# Shaping a nanobody against a bacterial HEPN domain protein

The target is a bacterial HEPN domain-containing protein. The site covered by the nanobody is a helical surface that mixes charged and hydrophobic side chains, together with an adjoining loop.

Target sequence: MRRETQQLLDKAQRAVVAAETLLDHGDADFAAGRAYYAMFYVAEALLHEKDLRSRKHSGVIALFGETFAKTGAMDAKFHRWLLDAFDKRILADYGVEAVLTREDSAQMIAQAREFLDTVRRLLERKA

Starting nanobody: QVQLQESGGGLVQAGGSLRLSCAASGNTYLLNFMGWYRQAPGKEREFVAAIDRNGRAYYADSVKGRFTISRDNAKNTVYLQMNSLKPEDTAVYYCASGGLLYWGQGTQVTVSS

All structures and binding effects described here are computed by a prediction model, not measured in a laboratory. Residues are numbered sequentially along each chain, without an antibody numbering scheme. Substitutions are always in the binder, and each candidate is built on and compared with the template, the best design so far.

## CDR1 and CDR3 along the helices

The first candidate, N32A+G98M, is predicted to destabilize the complex strongly. In CDR1, N32 rests against target L83 and D84 and hydrogen-bonds to D84, whereas alanine keeps only the packing against D84. Methionine at CDR3 position 98 merely grazes target D87. The lost hydrogen bond is a plausible cost, but the two effects cannot be separated.

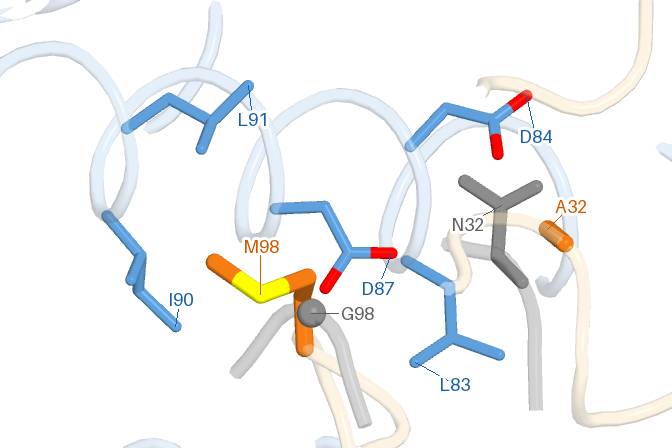
N32A+G98M near target L83, D84 and D87, with old side chains in gray, new ones in orange and target residues in blue. Dashes in these pictures mark polar contacts in a single prediction; a bond that most other predictions lack is treated as absent in the text.

L100S, in CDR3, is heavily disfavored by the calculation. Leucine lies against target I90 and Y94, and with serine the model finds no reliable placement for the binder. A small polar group probably cannot cover this hydrophobic patch.

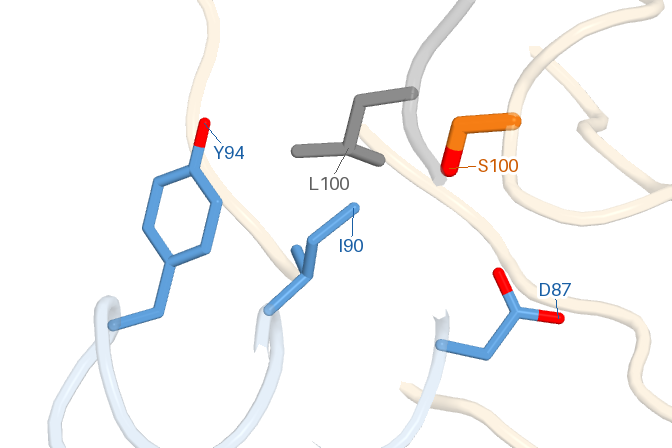
L100S beside target D87, I90 and Y94.

Y58H+L100E is disfavored. Histidine at CDR2 position 58 keeps the tyrosine's contacts with target V96, A98 and V99, while glutamate at 100 retains target I90 but loses Y94. Placing a charge on a nonpolar surface may be costly, though the histidine could also contribute.

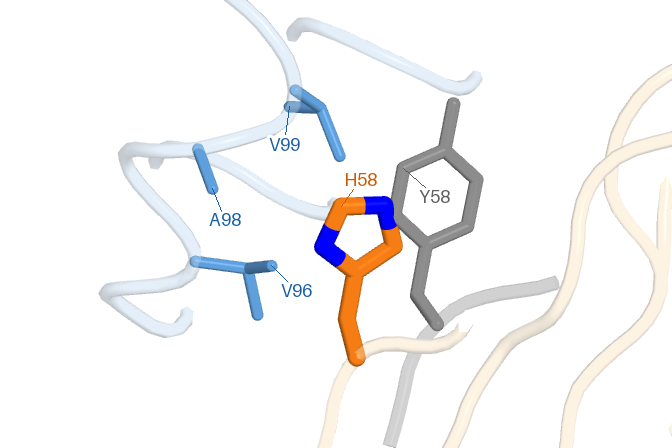
Y58H against target V96, A98 and V99.

With L31A, in CDR1, the predicted complex is much less stable. Leucine only brushes target L83, and alanine makes no lasting contact, so direct packing hardly explains so large an effect. Binder Y29 also loses target K70, and binder N32 loses L83, suggesting that the leucine helps shape the loop.

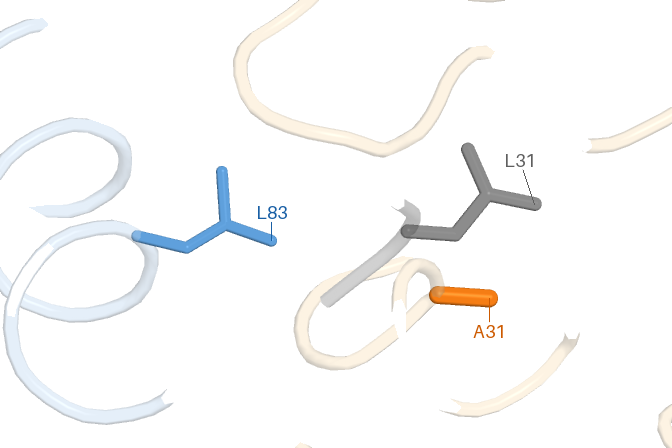
L31A near target L83.

The calculation disfavors L31Y at the same position. Tyrosine finds no steady partner, binder N32 loses its hydrogen bond to target D84, and the backbone of binder F33 loses its bond to target D87. A large side chain may support the loop better than alanine does, without matching the fit of leucine.

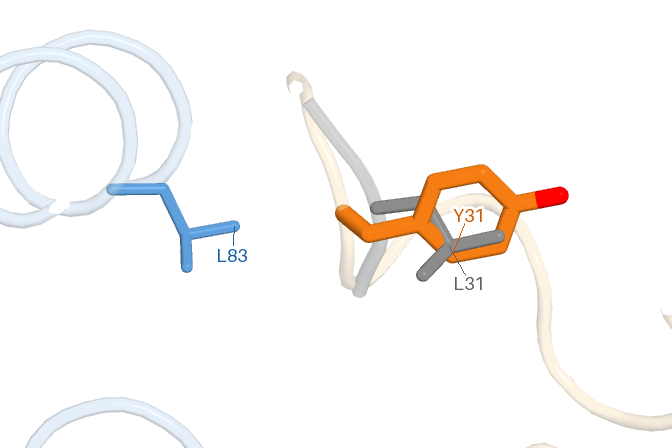
L31Y near target L83.

F33I, further along CDR1, is predicted to stabilize the complex and enters the template. Like phenylalanine, isoleucine contacts target D87, K88 and L91 and bonds to D87 through its backbone. The gains lie elsewhere: binder N32 bonds to target D87, binder R56 bonds to the backbone of target A98, and binder L101 reaches target F86. Binder D52 also no longer sits close to the similarly charged target D84. The smaller hydrophobic side chain may let the surrounding interface settle.

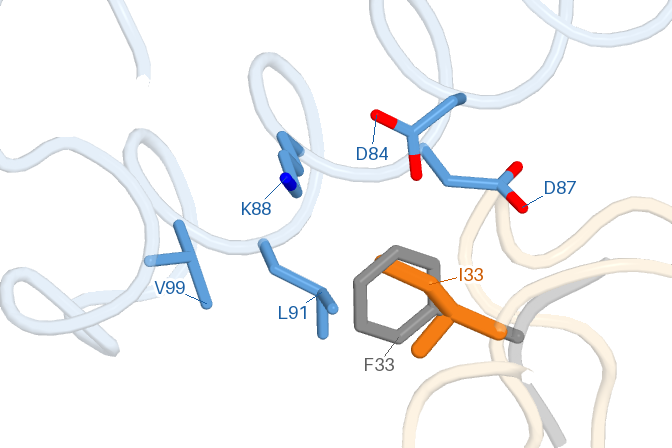
F33I among target D84, D87, K88, L91 and V99.

## The target loop and its neighboring helix

Y58K is predicted to be strongly destabilizing. Tyrosine spans target V96, A98 and V99, while lysine touches only A98 and bonds to its backbone, a bond that binder R56 now loses. This nonpolar stretch seems to suit a broad ring better than a flexible, charged chain.

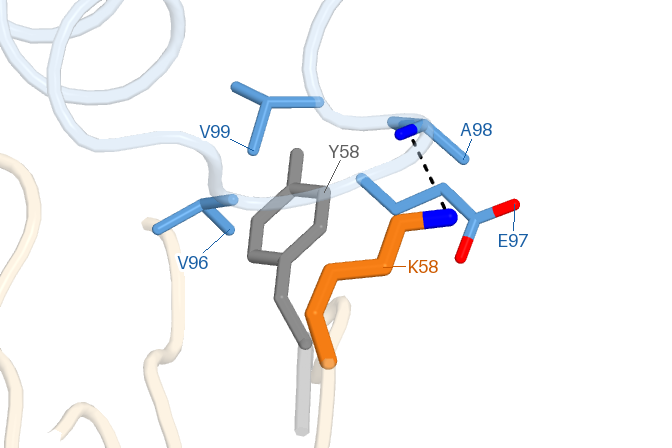
Y58K beside target V96, E97, A98 and V99.

The calculation strongly disfavors I33R+Y58I. Arginine forms a salt bridge with target D87 but gives up the backbone hydrogen bond and the packing against D87 and K88. Isoleucine at 58 reaches only target V96. Either change could be responsible, and a new salt bridge evidently need not outweigh what is lost around it.

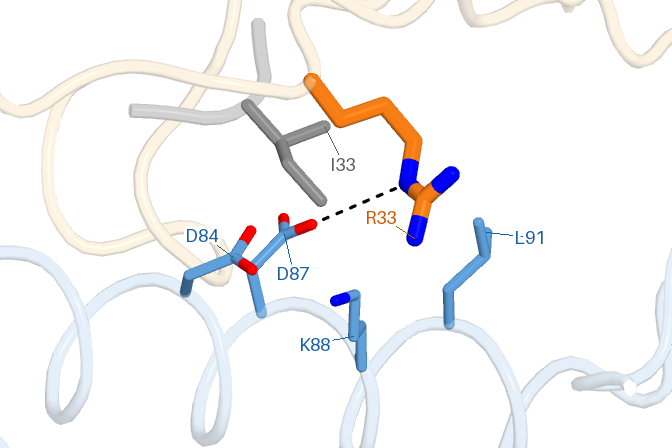
I33R among target D84, D87, K88 and L91.

## The CDR3 leucines

L101M leaves predicted stability essentially unchanged and is not carried forward. Methionine keeps the leucine's contact with target S58 and drops the one with F86, which suggests that the latter contributes little.

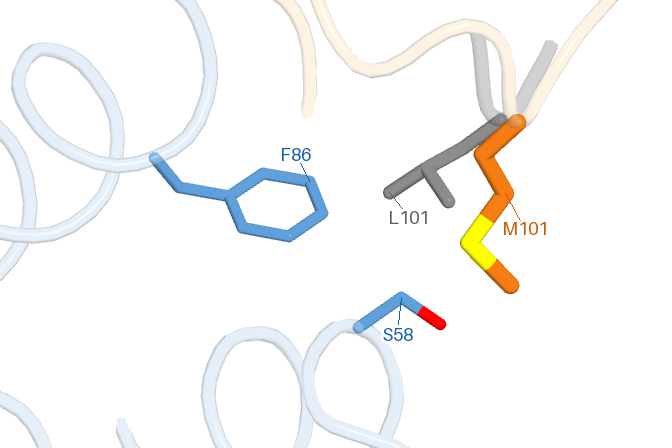
L101M near target S58 and F86.

Next door, L100I is predicted to destabilize the complex. Where leucine covers target I90 and Y94, isoleucine only skims Y94. The two are similar in size and hydrophobicity, so shape probably matters: isoleucine branches closer to the backbone.

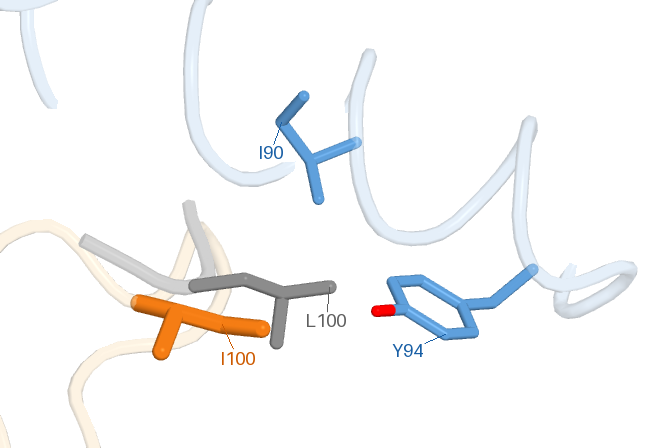
L100I beside target I90 and Y94.

## CDR1 and the surrounding contacts

L30E+N32Y is strongly disfavored. In the template, L30 touches target A62, while N32 lies against target L83 and bonds to D84 and D87. The candidate cannot be placed with confidence, so any explanation is tentative. Glutamate may be repelled by target E66, and tyrosine may be too bulky for the asparagine's place.

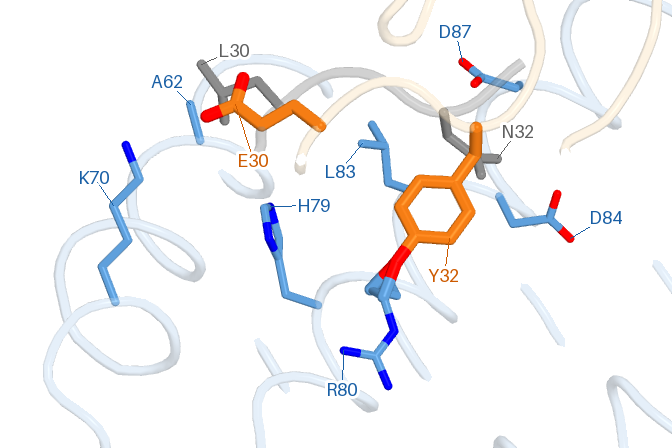
L30E+N32Y near target A62, H79, L83, D84 and D87.

For I33Q+R56M, the model predicts a large loss of stability. Glutamine preserves the backbone bond to target D87 but loses contact with K88. In CDR2, methionine gives up the arginine's salt bridge to target D104 and its bond to the A98 backbone, finding no steady partner instead. Both the added polarity at 33 and the missing charge at 56 may count.

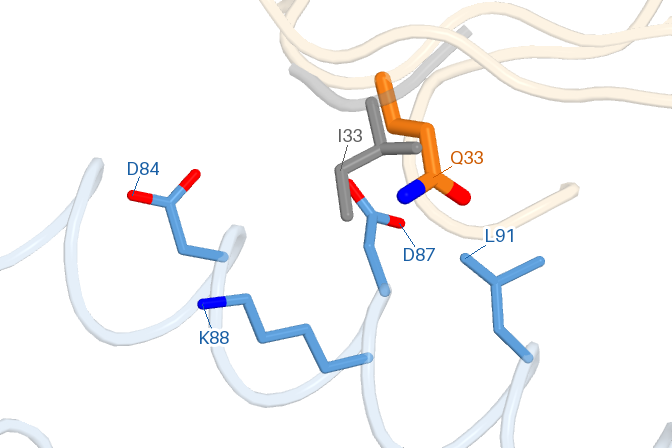
I33Q among target D84, D87, K88 and L91.

On its own, N32L is predicted to destabilize the complex strongly. Leucine touches target R80, L83 and D84 but cannot make the asparagine's hydrogen bonds to D84 and D87. Binder I33 loses its backbone bond to D87 as well. Extra packing appears to be a poor trade for a compact amide beside these aspartates.

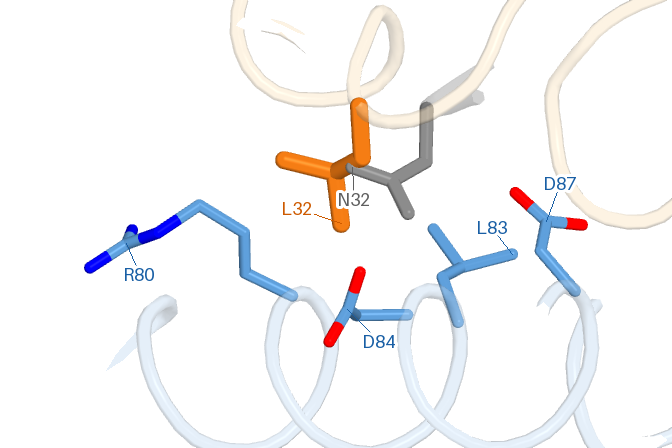
N32L against target R80, L83, D84 and D87.

L31F+G98Y is heavily disfavored by the calculation. Tyrosine at 98 reaches well beyond glycine, bonding to the backbones of target S58 and A62 and contacting I61 and L83. However, phenylalanine loses the leucine's faint contacts with target R80 and L83, and binder N32 loses its bond to target D84. The added bulk may distort the loops, though G98Y cannot be blamed alone, since other replacements of L31 are disfavored by themselves.

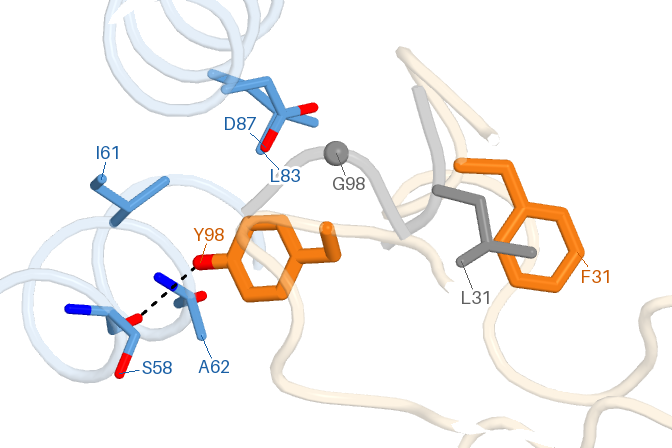
L31F+G98Y near target S58, I61, A62, L83 and D87, with the old binder laid onto the new pose.

L30Y lowers the predicted stability of the complex. Tyrosine exchanges the leucine's contact with target A62 for packing against E66 and H79 and a hydrogen bond to E66. Meanwhile, binder Y29 loses target G65 and binder L101 loses target F86. Accommodating the ring may cost more than its new contacts return.

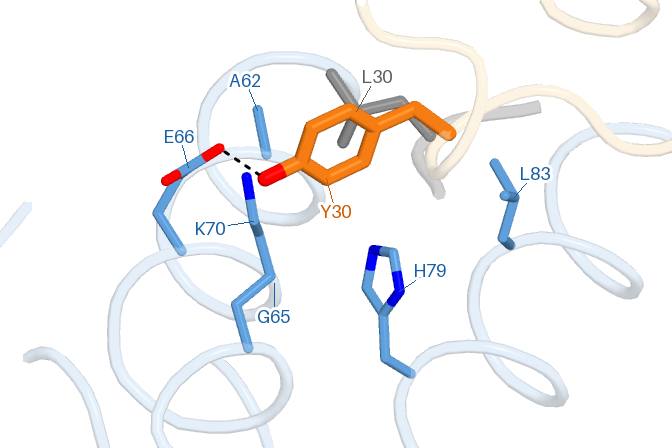
L30Y among target A62, G65, E66 and H79.

R56K+L100K is predicted to destabilize the complex severely. No dependable arrangement emerges to replace the template's, in which R56 pairs with target D104 and L100 covers target I90 and Y94. Lysine preserves the charge at 56 but brings one to the hydrophobic patch at 100. The other results at 100 make that the likelier cause, although the pair does not isolate it.

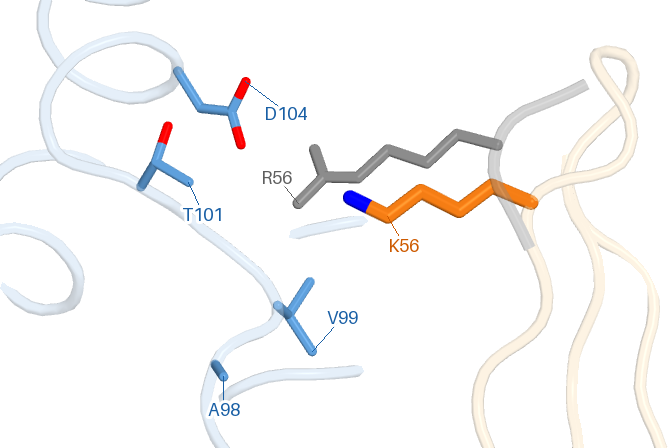
R56K near target A98, V99, T101 and D104.

The calculation weighs heavily against L30R+N32F. The binder's position becomes uncertain, leaving no new contacts to compare with those of L30 at target A62 and N32 at target L83, D84 and D87. Phenylalanine lacks the asparagine's hydrogen-bonding groups, a plausible problem, while the arginine's share is unknown.

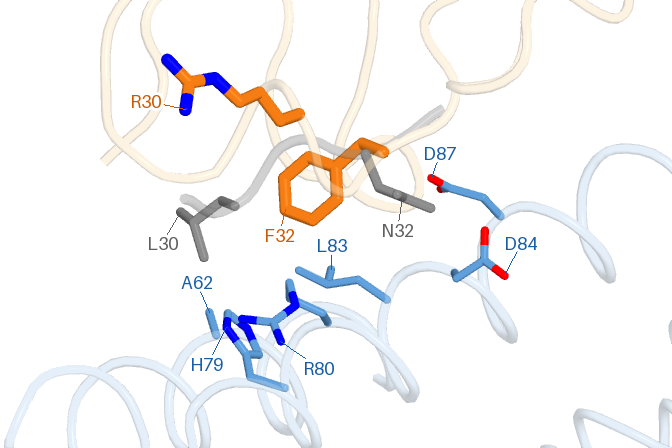
L30R+N32F near target A62, R80, L83, D84 and D87.

## Around target R80 and the loop

R53E+Y58W, both in CDR2, is favored by the calculation and becomes the template. Arginine at 53 sits against the likewise positive target R80, and glutamate turns that encounter into a salt bridge. Tryptophan at 58 keeps target V96 and V99, adds K88, and trades packing against A98 for a hydrogen bond to its backbone. Charge pairing and a broader ring are both plausible gains, but neither is tested alone. The improvement comes even though binder N32 loses its bond to target D84 and binder D52 again lies near that aspartate.

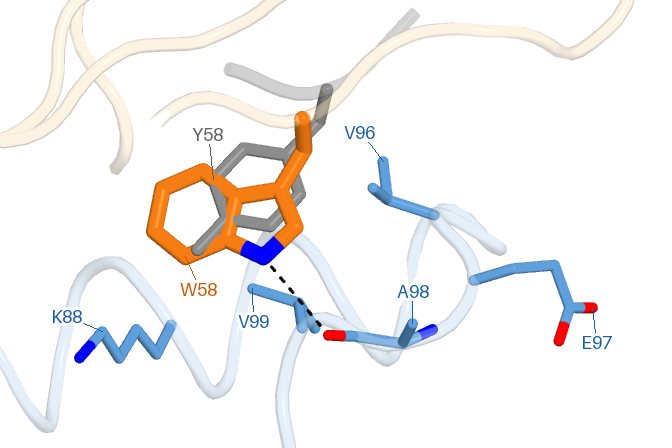
Y58W against target K88, V96, A98 and V99.

On this template, N32E is predicted to be strongly destabilizing. Asparagine now simply rests against target L83, yet with glutamate the model cannot settle on a binding arrangement. A longer, negative side chain is probably unwelcome beside target D84 and D87, so size and charge may matter here as well as hydrogen bonding.

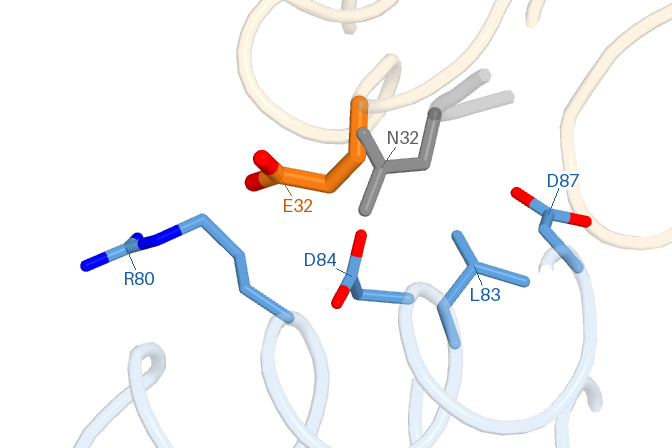
N32E near target R80, L83, D84 and D87.

## The interface as a whole

The best design carries F33I+R53E+Y58W. The calculation favors it strongly over the starting nanobody and models its interface with confidence.

Final nanobody: QVQLQESGGGLVQAGGSLRLSCAASGNTYLLNIMGWYRQAPGKEREFVAAIDENGRAWYADSVKGRFTISRDNAKNTVYLQMNSLKPEDTAVYYCASGGLLYWGQGTQVTVSS

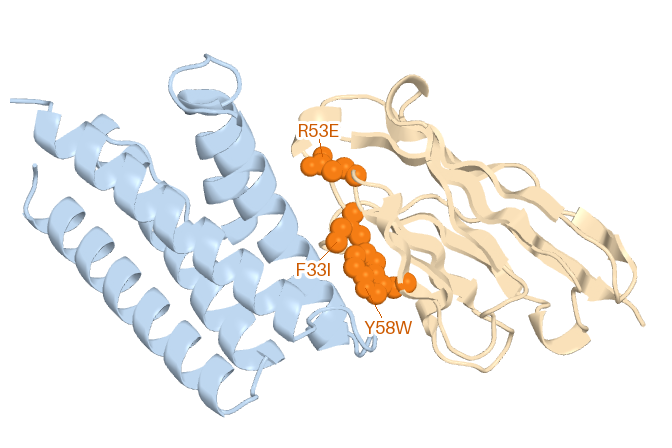
The whole final complex, with the target in pale blue, the binder in pale orange and the side chains of F33I+R53E+Y58W as orange spheres.

The predictions favor a binder that fits hydrophobic side chains closely to this target. Isoleucine suits position 33, against target D87, K88 and L91, and leucine suits position 100, against target I90 and Y94. Position 58 appears to need a large aromatic ring over target V96 and V99. Binder framework residues Y37 and F47 also cover target Y94, and the backbones of binder I33 and G99 bond to target D87.

Around these contacts, the predictions favor complementary charges, with binder E53 facing target R80 and binder R56 facing target D104, although neither position is varied alone. They also favor keeping the small, neutral N32, the leucines at 30 and 31 and, less certainly, G98. Position 101 tolerates methionine.

The changes to avoid, by these calculations, are polar or charged side chains at 100, lysine at 58, and nonpolar, bulky or acidic replacements at 32. Extra bulk at 30 or 98 also calls for caution, since new contacts there do not ensure a more stable predicted complex.